User: The target is an aspartyl protease from Chloroflexota, or possibly one domain of it, and the binder is a nanobody.

Target: MEPGAMGFVHVNIRLSNPSEPDRAEEVNVLVDTGATLSVFPSGLLDRLGIQRTGQRRLRGFGGVIMRATGTVNLTYGGEVAGVTAVFGEDSDPTVMGVTALESLGFNVNPVAGGLDRVEMLI

Starting design: QVQLQESGGGLVQAGGSLRLSCAASGTISSFYIMGWYRQAPGKERELVAGIIYDGSTFYADSVKSRFTISRDNAKNTVYLQMNSLKPEDTAVYYCAAQRGFFSDELYWGQGTQVTVSS

Modelled complex:
């Protein structure tokens, strides 16, 4: 169960091209535990050389839409994860979704306004 | 489990005003977007207005400048102030909520009837 009005957190992450690791940009993102996939601006992903390799049907507030997807590396807190990300249109927010959060090994701490590292257990 | 309860619908003469409310209760206490849809007889359900967690708002062109959406995060409640109502605004108004951007599921209220008489 999430806390009331203060459940949303922003963090800075580094996005990079898995095939060209030096091709990277910093971005501020909303950590969105209600979203499965991360969404980044198409222009940003294009600058990084991320290829559109898939599509997904996504439920937005105004209906179901199609968006392109690709693979991007995310770096936060010394952790790196390769994830599927959505190529966002101008009206889409920039968000880090649950798959990225779990792959990086962090949970949201809404009281502190950041992310807490999760102990990895196998 | 999420429940959305609308209120404030009714019969009003053209040019009049109504204020709709939608209170969210249940296990989810934070929604990325809350807002309103409406459906007139014989028509498809259409987006009316929405408010994002950060206070940003958006409106269908047909209601822009006449309707104002607002949110009380502490009460997990959204409001739709409807001014200068027209017969064309007659519809069942549904509250809708989405937990995160591009979530798998929208949550819906049961609807409240708004009738605008000429």

How does the nanobody sit?

Advisor: Every structure and binding outcome here is a computer prediction, not a measurement. Numbering runs sequentially along each chain, with no antibody scheme.

The nanobody surrounds the target's F61 with I33, F58, A96, Q98, L106 and the framework residues Y37 and L47. In CDR3, F101 rests against the target's V39, D92 and P93, while F102 lies beside the strands carrying L58 and I65. The binder's S30, Y32 and Y53 cover a patch formed by the target's F8, H10, L30 and P93. Each variant is compared with the template, meaning the best design so far.

User: What does S29→L do in CDR1?

Advisor: It scores far below the template. The serine only grazes the target's P3 and G4, and with leucine no reliable complex emerges. Such light contacts don't explain the loss, though the larger side chain may disturb the loop.

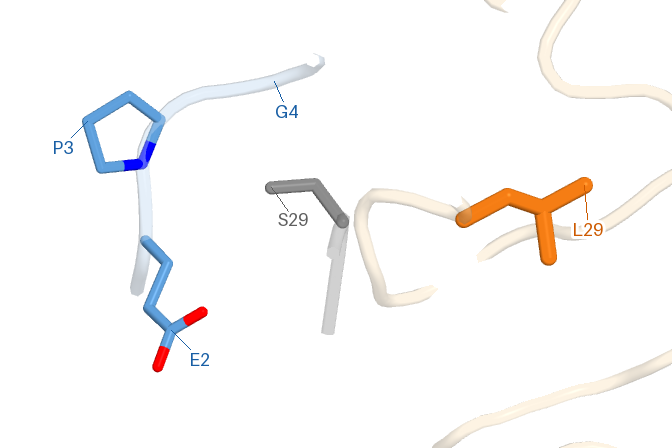
S29→L overlaid on the earlier pose near the target's E2, P3 and G4, with the old side chain gray, the new one orange and target residues blue. Here and below, any dashes link polar atoms that lie close in one sampled model; a bond that most other predictions lack is treated as absent in the text.

User: And G35→D?

Advisor: The predicted effect is strongly negative. G35 lies at the edge of the target's F61, and the aspartate variant has no convincing pose. It probably pushes bulk and charge into the hydrophobic surroundings of that ring.

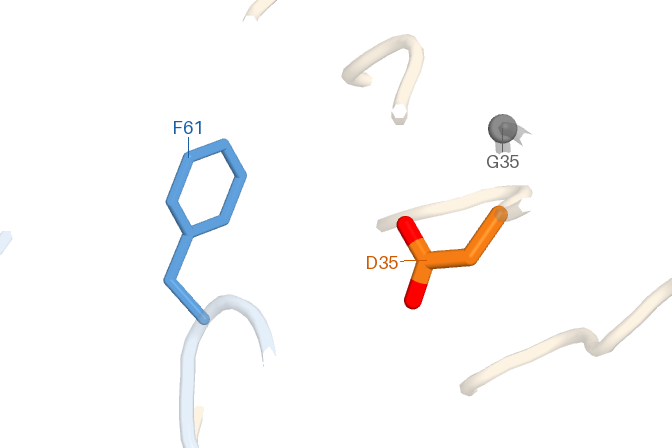
G35→D beside the target's F61.

User: How does F102→H fare in CDR3?

Advisor: It is predicted to improve binding and becomes the template. Phenylalanine lies against the target's V39, L58, G60, I65 and R67. Histidine keeps L58, trades the others for A35, T36 and L37, and hydrogen-bonds to the L37 backbone. The binder's S103 also gains a backbone-to-backbone bond with the target's R59. A ring that can both pack and hydrogen-bond seems to suit this spot.

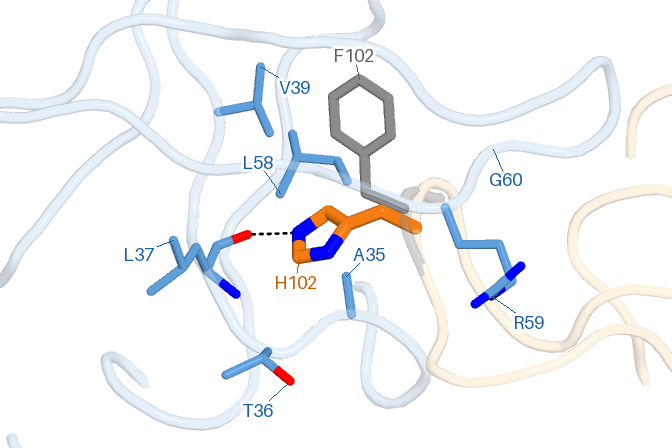
F102→H among the target's A35, T36, L37, V39 and L58.

User: What about S30→G?

Advisor: Predicted binding is reduced. Serine sits against the target's F8, which glycine hardly reaches. The lost contact, or a floppier CDR1, could account for it.

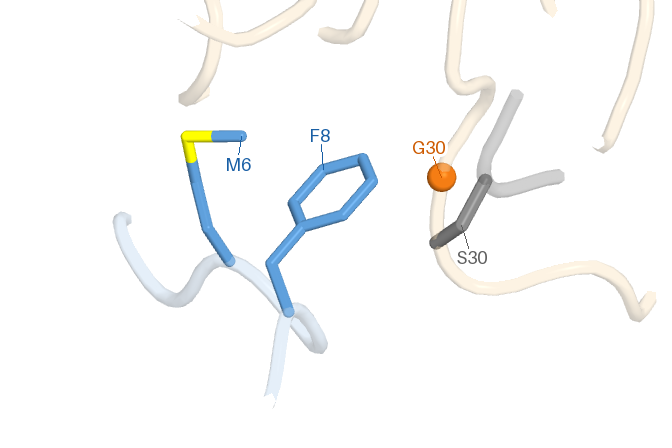
S30→G near the target's M6 and F8.

User: What happens with S103→R?

Advisor: This is a much poorer predicted binder. Serine hydrogen-bonds to the backbone of the target's G34 and pairs with the R59 backbone, whereas arginine yields no dependable pose. A long, positive side chain likely fits badly so close to the target's main chain and R59.

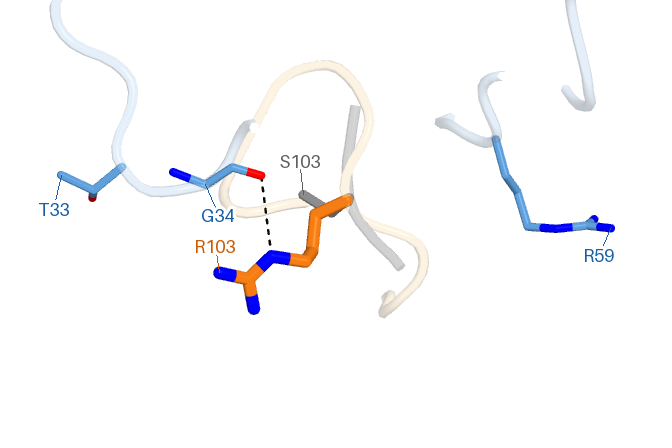
S103→R with the target's T33, G34 and R59.

User: And arginine at another site, F101→R?

Advisor: It scores far below the template. F101 packs against the target's V39, D92 and P93, and its backbone bonds to D32. With arginine, the model cannot place the binder with confidence. The nearby aspartates apparently don't make up for losing the ring.

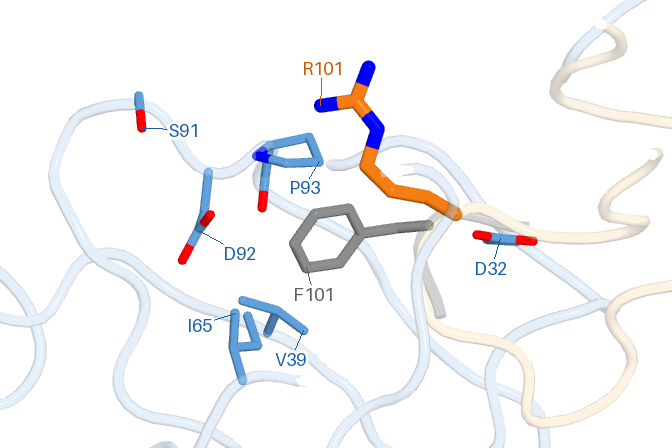
F101→R amid the target's D32, V39, D92 and P93.

User: How about F101→P?

Advisor: Proline is predicted to impair binding severely. It keeps the target's P93 and picks up L30 and V95, but gives up V39, D92 and the bond to D32. The binder's H102 takes over D32 and V39, and Y32 reaches the target's F8, while Y53 loses H10 and L30. Proline has no backbone NH and restricts the loop, which may force this rearrangement.

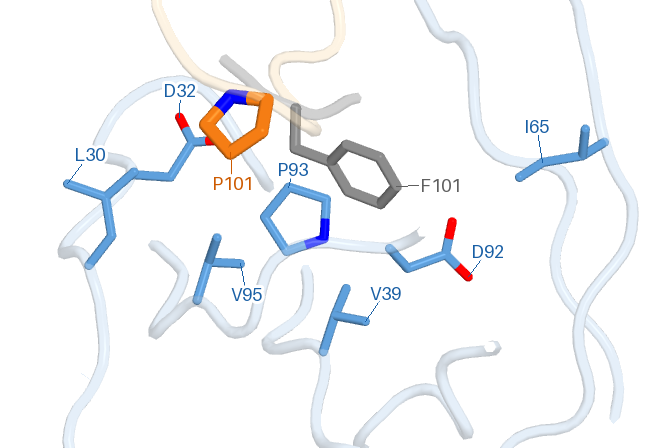
F101→P with the target's L30, D32, V39, P93 and V95.

User: What does Y53→G do in CDR2?

Advisor: Predicted binding is sharply reduced. Tyrosine covers the target's F8, H10 and L30 and hydrogen-bonds to H10. Glycine has no side chain to do either job, which probably explains why no credible complex forms.

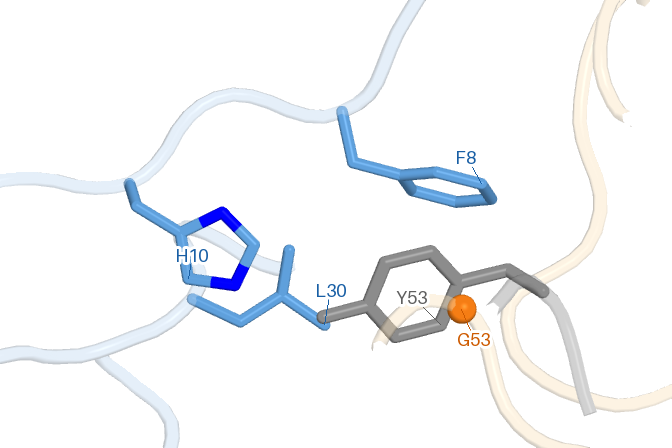
Y53→G facing the target's F8, H10 and L30.

User: What is the effect of Q98→S?

Advisor: The predicted effect is negative and large. In the template, glutamine lies along the target's G60 and F61 and bonds to the backbones of R59 and F61. The serine variant has no trustworthy pose, perhaps because serine is too short to fill that space.

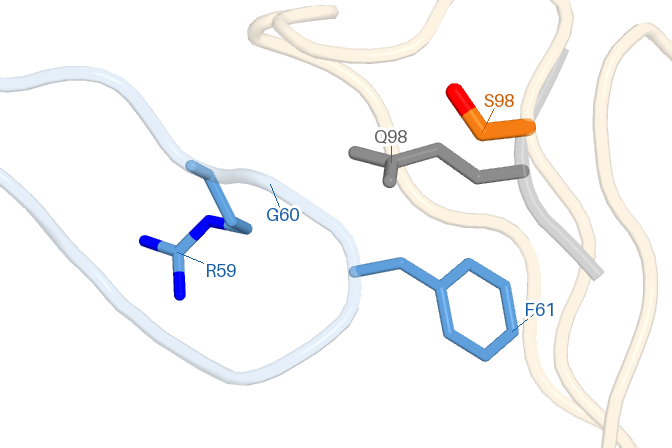
Q98→S alongside the target's R59, G60 and F61.

User: And Y53→L?

Advisor: It scores well below the template, with the binder's placement left uncertain. Leucine is hydrophobic, but lacks both the flat ring that meets the target's F8, H10 and L30 and the hydroxyl available to H10. Together with the glycine result, this suggests a need for the ring, the hydrogen bond or both.

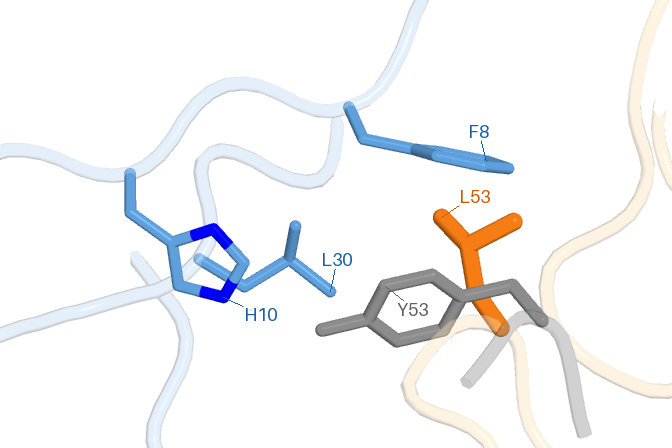
Y53→L next to the target's F8, H10 and L30.

User: How does I33→T do?

Advisor: It is a better predicted binder and is carried forward, joining H102 in the template. Isoleucine and threonine both pack against the target's F61, so the contacts don't reveal the reason. Threonine keeps the branched shape in a smaller, more polar form, which may fit more easily.

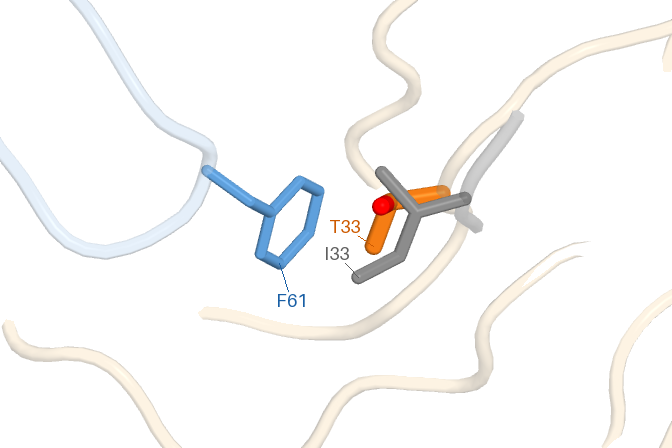
I33→T against the target's F61.

User: What about its neighbor, Y32→V?

Advisor: Valine is predicted to impair binding. Tyrosine rests on the target's L30 and P93, while valine just brushes F8, L30 and D32. The binder's Q98 also loses the target's G60, and S103 its bond to R59. The large ring may help seat CDR3 as well.

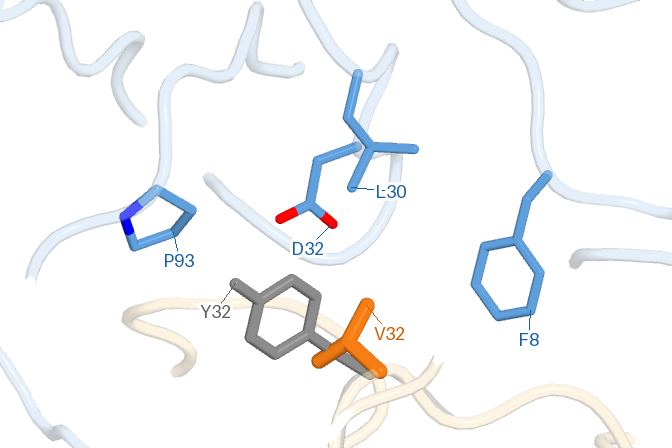
Y32→V near the target's F8, L30, D32 and P93.

User: What comes of F101→L?

Advisor: Predicted binding is greatly reduced. Phenylalanine spans the target's V39, D92 and P93, but leucine leaves the model without a settled pose. Hydrophobicity alone seems insufficient, so the ring's size and flatness probably matter.

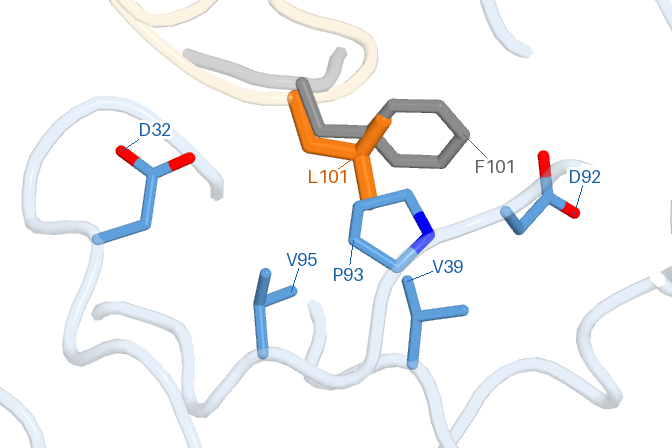
F101→L with the target's D32, V39, D92 and P93.

User: And A97→P, at the base of CDR3?

Advisor: The variant scores far below the template. Alanine has only a glancing contact with the target's F61, and proline gives no reliable complex. The cause is more likely internal, with proline distorting the strand that leads into CDR3.

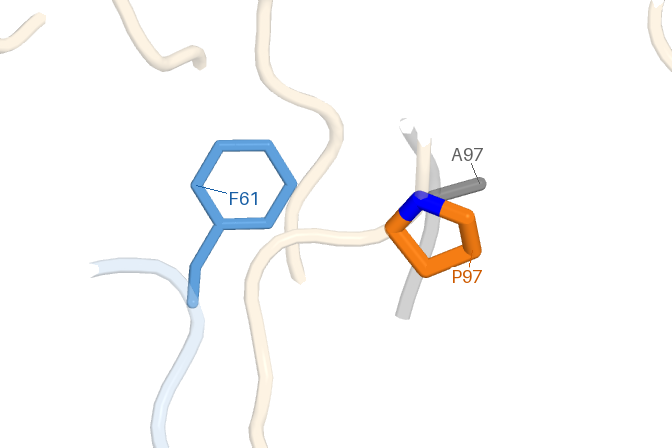
A97→P overlaid on the earlier pose near the target's F61.

User: How does Y32→N turn out?

Advisor: It is a far poorer predicted binder. Asparagine keeps the target's P93 and hydrogen-bonds to its D32, but leaves L30. The binder's S30 gains the target's G7, and I52 gains D92 and P93. Meanwhile, CDR3 loses contacts from Q98 to G60, R99 to G34 and S103 to R59. As with valine, removing the ring appears to unsettle CDR3, and a new hydrogen bond doesn't compensate.

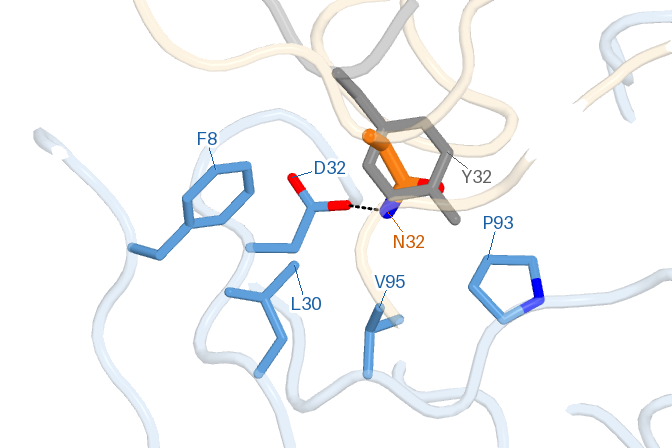
Y32→N among the target's L30, D32 and P93.

User: What about F101→H?

Advisor: The predicted effect is negative. Histidine preserves the backbone bond to the target's D32 and the P93 contact, and adds a hydrogen bond to D92. However, it no longer packs against V39, and the binder's H102 loses the target's T36. The drop is milder than with arginine, proline or leucine, suggesting that a flat ring helps and a larger, nonpolar one helps more.

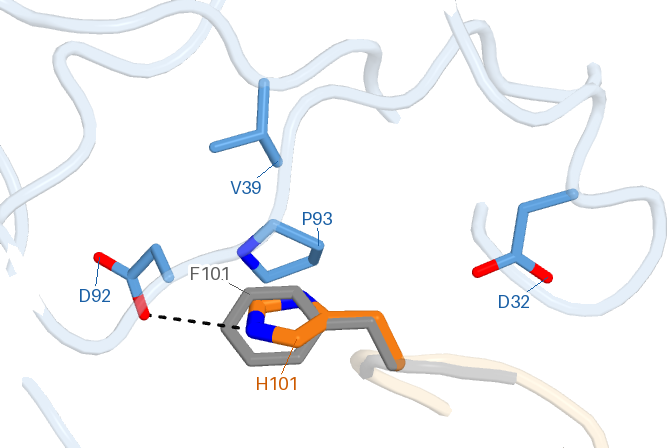
F101→H with the target's D32, V39, D92 and P93.

User: What does Q98→I do?

Advisor: It scores above the template and takes its place, retaining T33 and H102. Isoleucine still lies against the target's G60 and F61, although glutamine's hydrogen bonds to the R59 and F61 backbones are gone. Given the serine result, filling the space beside F61 seems to count for more than those bonds.

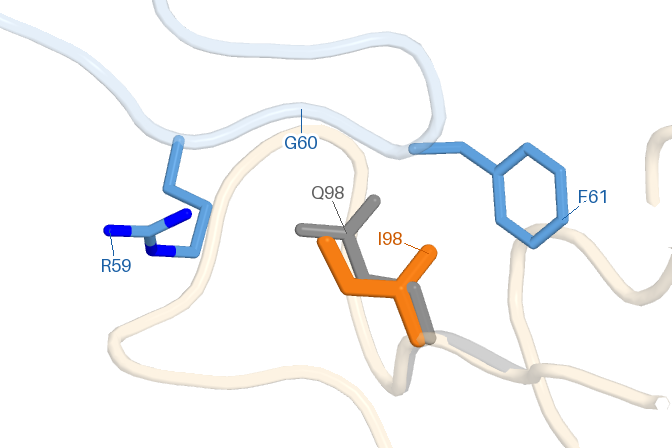
Q98→I alongside the target's R59, G60 and F61.

User: And M34→I?

Advisor: Predicted binding is essentially unchanged, so the template keeps methionine. Both residues make only marginal contact with the target's F61. The binder's S30 and R99 lose their contacts with the target's F8 and G34, at no evident net cost. Position 34 probably serves mainly the nanobody's own core.

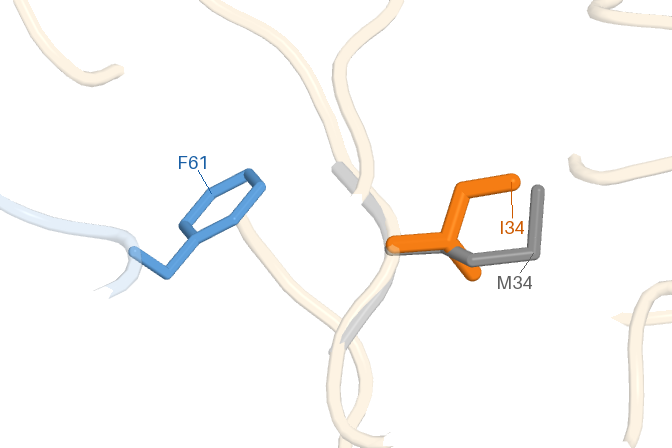
M34→I near the target's F61.

User: Which design comes out best overall?

Advisor: The one carrying I33→T/Q98→I/F102→H. It scores far above the starting design, and its interface is predicted with confidence.

Final design: QVQLQESGGGLVQAGGSLRLSCAASGTISSFYTMGWYRQAPGKERELVAGIIYDGSTFYADSVKSRFTISRDNAKNTVYLQMNSLKPEDTAVYYCAAIRGFHSDELYWGQGTQVTVSS

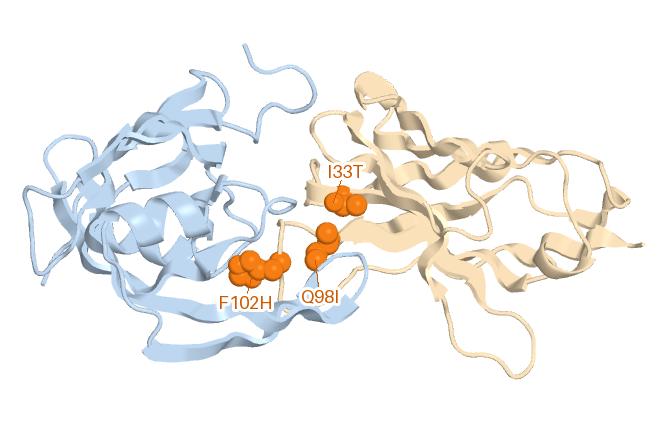
The whole final complex, with the target pale blue, the binder pale orange and the side chains that differ from the start as orange spheres.

User: So what does this target want from a binder?

Advisor: The predictions favor a close, largely nonpolar enclosure for the target's F61, built from the binder's T33, Y37, L47, F58, A96, I98 and L106. Within it, threonine is preferred to isoleucine at 33, and isoleucine to glutamine or serine at 98.

They also favor aromatic side chains at three binder positions: F101 against the target's V39, D92 and P93, Y53 against F8, H10 and L30, and Y32 against L30 and P93. Where CDR3 meets the target's backbone, polar residues do well, with H102 bonding to L37 and a small S103 to G34 and R59.

They disfavor replacing any of those three aromatics, even in exchange for a new hydrogen bond. The other things to avoid are charge or bulk at binder positions 35 and 103, proline at 97 or 101, leucine at 29 and glycine at 30.